Client: What is the target, and what are we starting from?

Consultant: It is dehydrogenase/reductase SDR family member 6 from Ixodidae, the hard ticks, and the chain shown may be only one domain of it. Short-chain dehydrogenases of this kind are enzymes that use a nicotinamide cofactor.

Client: Here are the two chains, the second being a 63-residue minibinder.

Target: MLQASVTDGAIVNVSSRAANDCLTGFSVYSACKAAVVSFTRCMAAELAKRHIRCNAVLPGLTETPPVLRMGDQRRNALCATIPVGRLASTREIAQVVAFLCSPESSYVVGAAWVVAGGKQ

Starting design: MLVLVNLKGNELIREVVEALLDEDPSVIVLVVEDSEEFDDLNRDVRELARRRGIRVRVVRYRR

This is the structural model for those sequences.
């Protein structure tokens, strides 16, 4: 789509996921997730006839500077809640975003993908 | 044309830009939340894209 199509395009909404919302508060994470999903679906439906795909990525716990500053004990406790047993790398998240922007995902429209190592 | 909304961190955005550049796009548009790190991010992203000969625009969004 980026190079092989006329003026086609792709939008990826990357939702901030506050890793601690479920640990320290109730529903805020769920509300934010639901809002991103709904917004993405509406945008996708409105833009599809203009050949613009719109999708969302909702990353789980990812090795970013704030997470790396948590100290080992807290990070290990968080890793234990993740089915694959580790944090995502920033590269792993970036590859999903790039795939959703590429022509290889030409039929992916209005998706909201949780990319969290099995954690919901 | 690519439009990204990001709430965090120069390292994730840099990795996203590098991955997008491998797709050889005609243009990348990033929409990022304004932050103290914006000038550093903008400079880093422009340099990455310049090395590949790809146009990039970084648009600052405020809440």

Consultant: Nothing here is measured: both the structures and the verdicts are computed, by predicting each complex and scoring its interface.

Client: What does the site look like?

Consultant: It has two main parts. One is a target strand, G9 to V14, with the loop residue D8 just before it. The other is a target helix that offers T90, I93, A94, V97, A98 and C101 along one side. Loop residues S16, T64, S102 and P103 sit around the edges. The binder lays its first strand, V3 to L7, along the target strand, and packs its first helix, from L12 to E23, on the target helix. Much of the surface is small and greasy, with a few charged residues such as R91 nearby.

Client: The first mutant is L7S/E15I/S26N. Position 7 is on the binder's first strand, 15 on its first helix and 26 in a loop. How does it do?

Consultant: It is predicted to be strongly deleterious, and the model cannot place the mutant with confidence. In the starting design, binder E15 rests on target T90 and R91 and forms a salt bridge with R91, while L7 and S26 only come near target S16 and Q3. I15 cannot make that salt bridge, and S7 puts a polar side chain where a greasy one was. With three mutations made together, though, the fault cannot be pinned on any one. The starting design remains the working design.

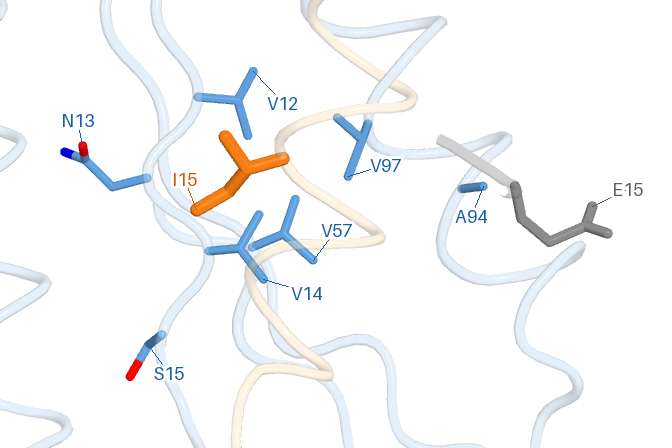
E15I, with the old side chain in gray, the new one in orange and target residues including V14, A94 and V97 in blue, modelled onto the earlier design's pose. In every panel, a dashed line is a polar contact in that particular model; only those that persist from model to model count as bonds in the text.

Client: Next is L20W, a single mutation on the binder's first helix.

Consultant: Predicted binding is greatly reduced, again with no pose the model trusts. Binder L20 packs against target A98 and C101, two small residues. Tryptophan is much larger than leucine, so it is probably too bulky for this spot. L20 stays.

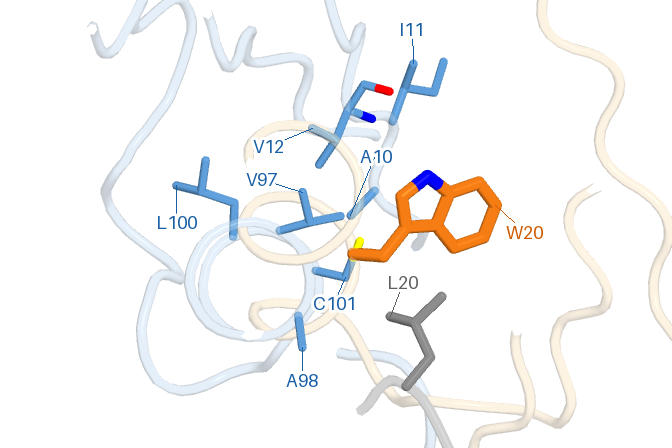
L20W beside target V97, A98 and C101, modelled onto the earlier design's pose.

Client: Now E11D/E15P/R57V. Position 11 is in the loop before the first helix, 15 is on that helix, and 57 is on the third strand.

Consultant: This one is superior by the score, so all three mutations enter the working design. Binder E11 hardly reached target T90, whereas D11 packs on T64 and P65 and forms a salt bridge with R17. P15 gives up the salt bridge with R91 but still packs on T90. Position 57 has no steady target contact before or after. Binder N6 also comes to pack on target N13. The new contacts at D11 may help, but this mutant alone cannot divide the credit among the three.

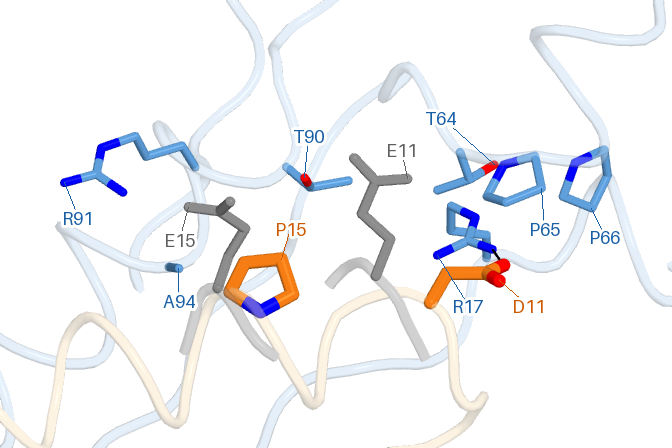
E15P and E11D, with target R17, T64, P65, T90 and R91.

Client: What about M1A/L2F/L20N? That is two mutations at the start of the chain and one on the first helix.

Consultant: Predicted binding is reduced. In the working design, binder M1 packs on target P103. A1 loses that and makes a backbone hydrogen bond with S5 instead. F2 keeps the backbone bonds of L2 to D8 and A10, and adds packing on T7, D8, G9 and I52. N20 still touches A98 and C101, but with a polar side chain against a greasy patch, which is a plausible weakness. The three changes are not separated, so that remains a suspicion. None is kept.

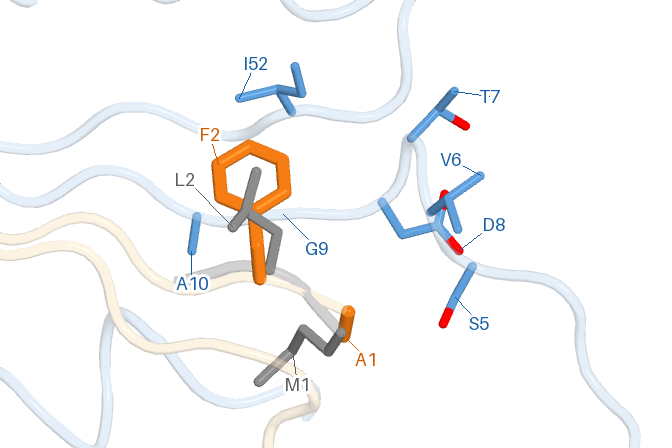
L2F and M1A near target S5, T7, D8, G9 and I52.

Client: R14P, then. This is on the first helix, right before P15.

Consultant: It is inferior by the score. Neither R14 nor P14 has a steady contact with the target, so the contacts do not explain the loss. Proline is rigid, and a second one beside P15 may strain the binder's own backbone. R14 stays.

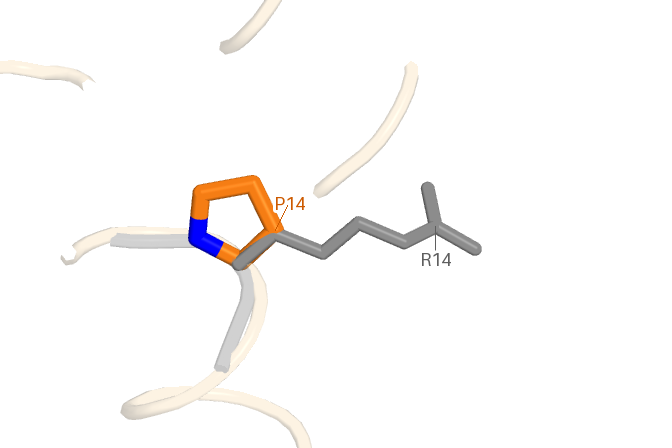
R14P on the binder's first helix, with no target residue close enough to be drawn.

Client: The next mutant is L7R, on the first strand.

Consultant: It is predicted to be highly deleterious, and the model finds no placement it can stand behind. Binder L7 packs on target V14 in the working design. Arginine is long and charged, a poor match for a valine, and that probably costs the contact. The working design keeps L7.

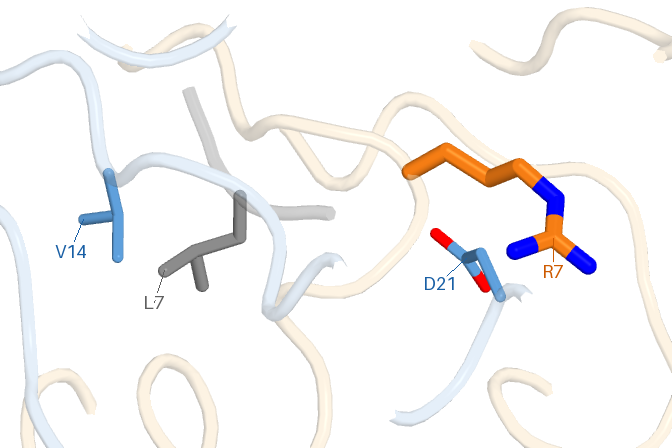
L7R near target V14 and D21, modelled onto the earlier design's pose.

Client: And M1H, at the very first residue?

Consultant: Predicted binding is reduced. M1 packs on target P103, while H1 makes only slight contact with D8, C101 and P103. Methionine is flexible and greasy. Histidine is more polar, which may suit this edge less well. M1 is retained.

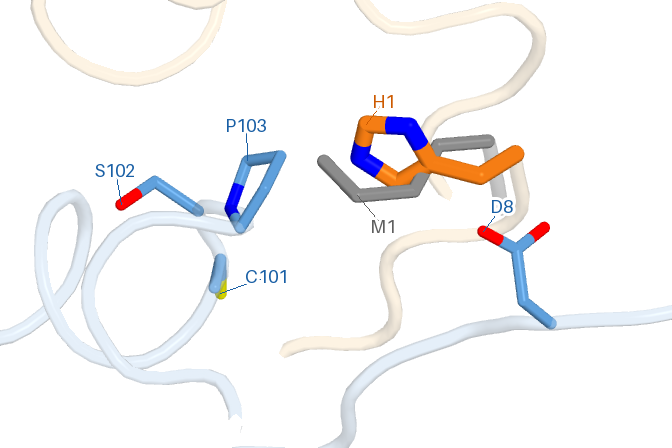
M1H beside target D8, C101, S102 and P103.

Client: Now K8L/D11G/L20F, which touches two loop positions and the first helix.

Consultant: It is predicted to be severely deleterious, with no reliable pose. The working design has K8 packing on target S16, D11 packing on T64 and P65 with its salt bridge to R17, and L20 packing on A98 and C101. Glycine has no side chain to replace what D11 does, and phenylalanine is bulkier than leucine at position 20. Either could contribute, but the mutant does not say which mutation does the damage. All three are dropped.

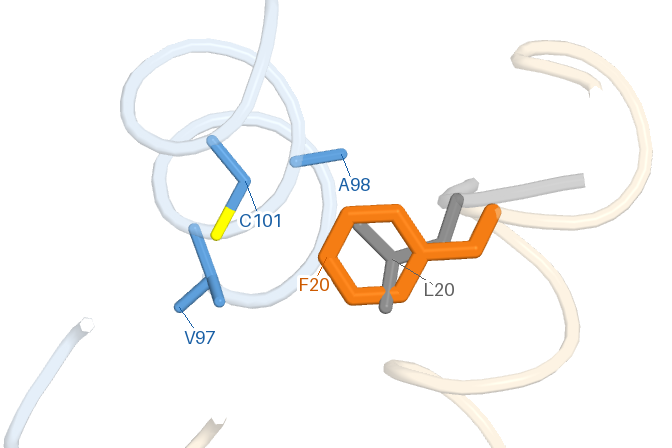
L20F beside target V97, A98 and C101.

Client: L4F puts a larger greasy residue in the middle of the first strand. What happens?

Consultant: The mutant scores worse than the working design. At position 4 itself nothing seems lost: F4 keeps the backbone hydrogen bonds with target A10 and V12 and still packs on I11. The losses are elsewhere, as M1 leaves P103 and K8 leaves S16. The bulkier ring may disturb how the rest of the strand settles. L4 remains.

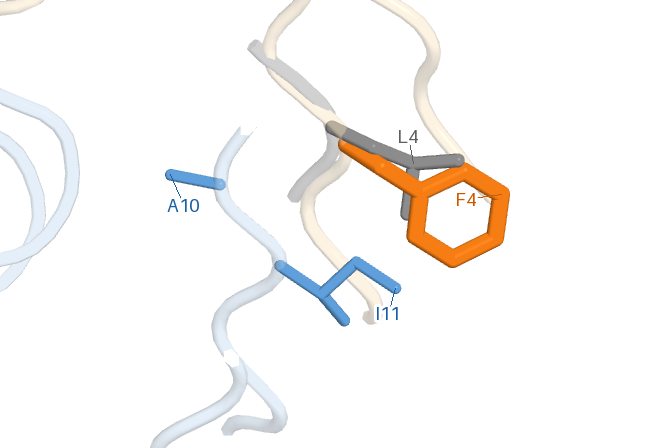
L4F against target A10 and I11.

Client: Next, N6D/K8R/L12H: the first strand, the loop after it, and the start of the first helix.

Consultant: Predicted binding is reduced. D6 keeps the backbone bonds of N6 to target V12 and V14 and its packing on N13, and H12 still packs on T90 and I93 as L12 does. R8, however, leaves S16 and comes only loosely near K33, which carries the same positive charge. Binder N10 picks up packing on V14, without rescuing the mutant. The polar H12 in a greasy spot and the misplaced R8 are both possible causes, and the test cannot separate them. The working design is unchanged.

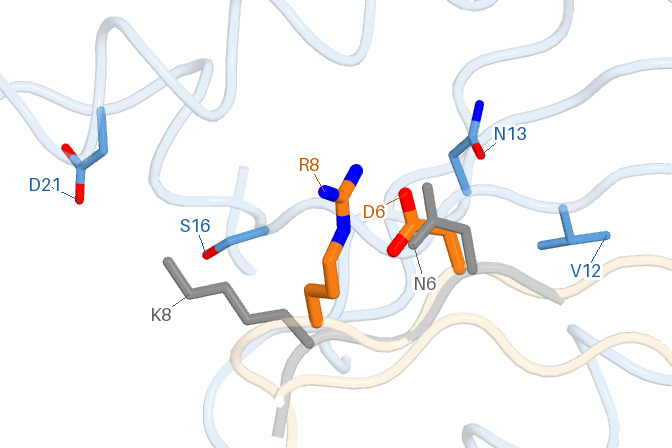
N6D and K8R near target V12, N13, S16 and D21.

Client: A19M is a single mutation, small to large, on the first helix.

Consultant: It is inferior by the score, despite touching more of the target. A19 packs only on target A94, while M19 reaches R91, A94 and Q95. But the whole pose shifts, and M1 loses P103 while N6 loses N13. The helix probably sits too close here for a long side chain. A19 stays.

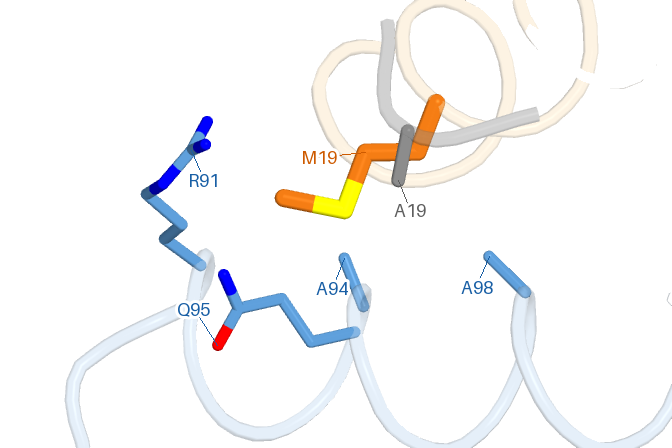
A19M beside target R91, A94, Q95 and A98.

Client: Then L2P, in the loop leading into the first strand.

Consultant: It is predicted to be beneficial, and P2 joins the working design. L2 makes backbone hydrogen bonds with target D8 and A10. P2 keeps the one with A10, gives up the one with D8, and packs on D8 and G9. Its neighbour M1 moves from P103 to T7 and G9. The rigid proline may hold the chain end in a shape that fits this stretch of the target.

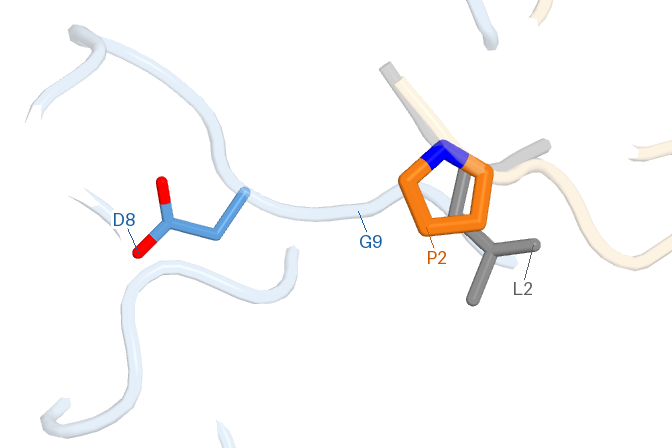
L2P at target D8 and G9.

Client: P15E puts the original glutamate back in the current background. How does that compare?

Consultant: Predicted binding is reduced. E15 still packs on target T90 and regains both the contact and the salt bridge with R91. Even so, the mutant loses ground, and V16 no longer packs on V97. That salt bridge, likely exposed to water, seems to be worth less than what proline offers. This also isolates position 15: in this background, proline is favored over glutamate. P15 stays.

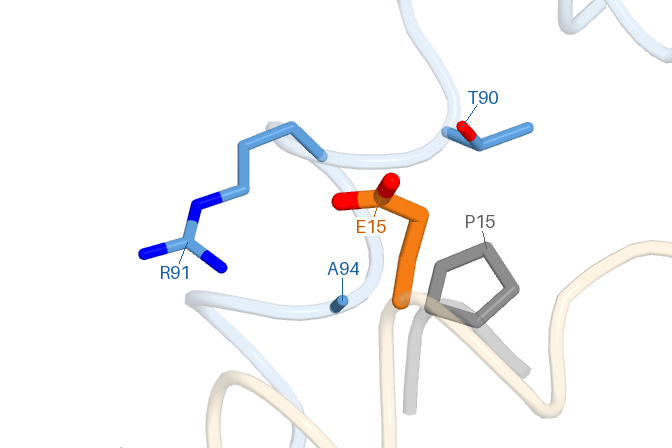
P15E beside target T90, R91 and A94.

Client: P2R places a positive charge close to target D8. Does it pay?

Consultant: No, the mutant is inferior by the score. R2 recovers the backbone hydrogen bond with D8 and keeps the one with A10, yet no salt bridge to D8 appears. The packing of P2 on D8 and G9 is gone, as are M1's contacts with T7 and G9. The lost packing probably outweighs the extra backbone bond. P2 is kept.

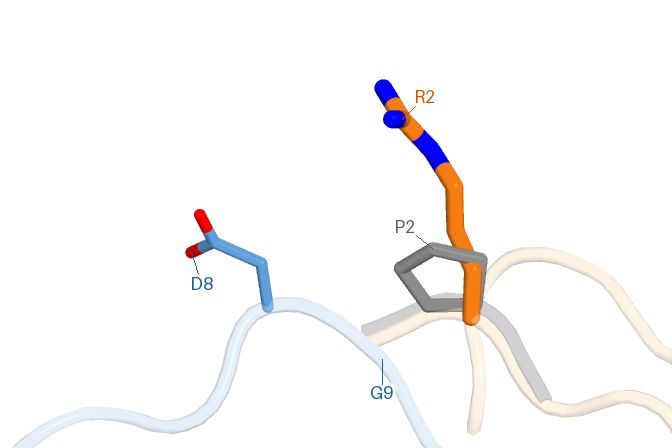
P2R at target D8 and G9.

Client: D11F swaps a small acid for a large aromatic in the loop before the first helix.

Consultant: It is predicted to be about neutral. In the present working design D11 packs on target T64 and P65, and F11 packs on those two and P66 as well. The added greasy contact brings no clear gain, perhaps because this is the rim of the interface. With nothing to choose between them, D11 is left in place.

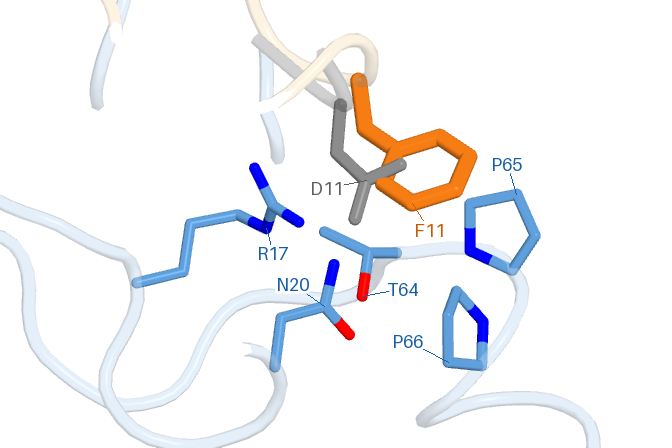
D11F near target R17, N20, T64, P65 and P66.

Client: V5A trims a side chain on the first strand. What is the effect?

Consultant: Predicted binding is reduced. V5 packs on target V97, while A5 is too short to keep that and comes only lightly near V12. Binder N6 gains a hydrogen bond to target N13, but it does not make up the difference. Losing greasy contact is the likely reason, so V5 stays.

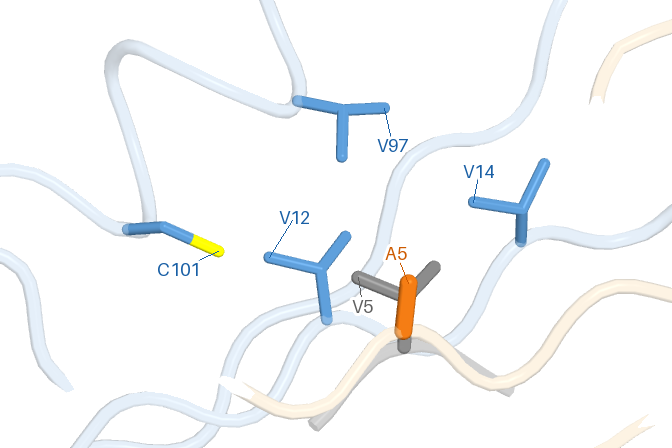
V5A beside target V12, V14, V97 and C101.

Client: N10V is next, in the loop between the first strand and the first helix.

Consultant: It is predicted to be beneficial, and V10 enters the working design. Neither N10 nor V10 has a steady contact with the target, so the interface does not explain the gain. An effect within the binder itself is possible, but the contacts cannot show it.

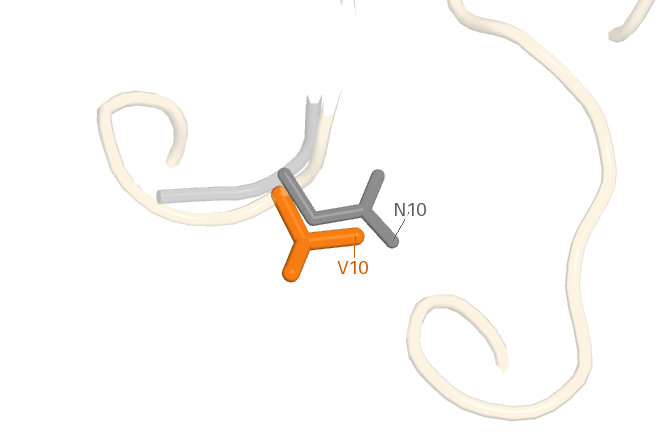
N10V in the binder's loop, with no target residue close enough to be drawn.

Client: And D44E, on the second helix?

Consultant: Predicted binding is essentially unchanged. Neither side chain touches the target, and both carry the same negative charge, so a flat result is no surprise. D44 stays.

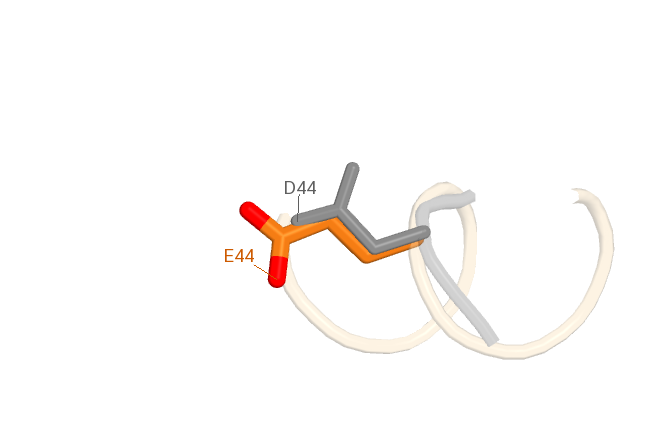
D44E on the binder's second helix, with no target residue close enough to be drawn.

Client: So where does the working design end up?

Consultant: The best design carries L2P, N10V, E11D, E15P and R57V, and it is far superior to the starting design by the score. Its predicted interface is confident, though whether it binds in reality is unknown.

Final design: MPVLVNLKGVDLIRPVVEALLDEDPSVIVLVVEDSEEFDDLNRDVRELARRRGIRVVVVRYRR

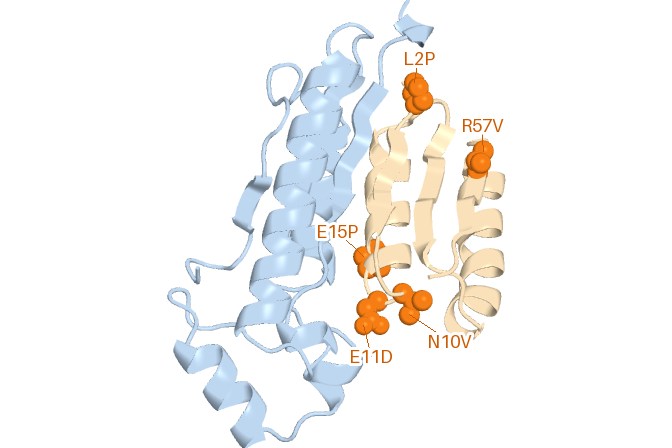
The whole final complex, with the target in pale blue, the binder in pale orange, and the side chains that differ from the start as orange spheres.

Client: What does this target want from a binder?

Consultant: The predictions favor a greasy first strand laid along target A10 to V14. L4 and N6 supply the backbone hydrogen bonds, while L4, V5 and L7 pack on I11, V97 and V14. Each tested change there argues for a fitted greasy side chain: phenylalanine at 4 is too much, alanine at 5 too little, and arginine at 7 fails badly.

Just before the strand, proline at 2 is favored over both leucine and arginine, with packing on D8 and G9. Methionine is favored over histidine at 1.

On the first helix, the predictions favor side chains sized to the target helix. Position 19 wants a small alanine against A94. Position 20 wants leucine against A98 and C101: tryptophan fails on its own, while phenylalanine and asparagine fail only in company, so the case against them is weaker. L12, on T90 and I93, is best left greasy, though histidine was also tried only alongside other changes. Proline is favored over glutamate at 15 but not over arginine at 14, so one proline does not license another next door.

Client: And what should a designer avoid?

Consultant: Avoid bulk against the small residues of the target helix, and charge against V14. Be wary of chasing contacts for their own sake: M19 and E15 both touch more of the target than the residues they replace, and both score worse. The rim at 11 tolerates either aspartate or phenylalanine. The gain from V10, away from the target, is a reminder that contacts do not account for everything. The parts played by D11 and V57 remain unsettled, since they arrived together with P15.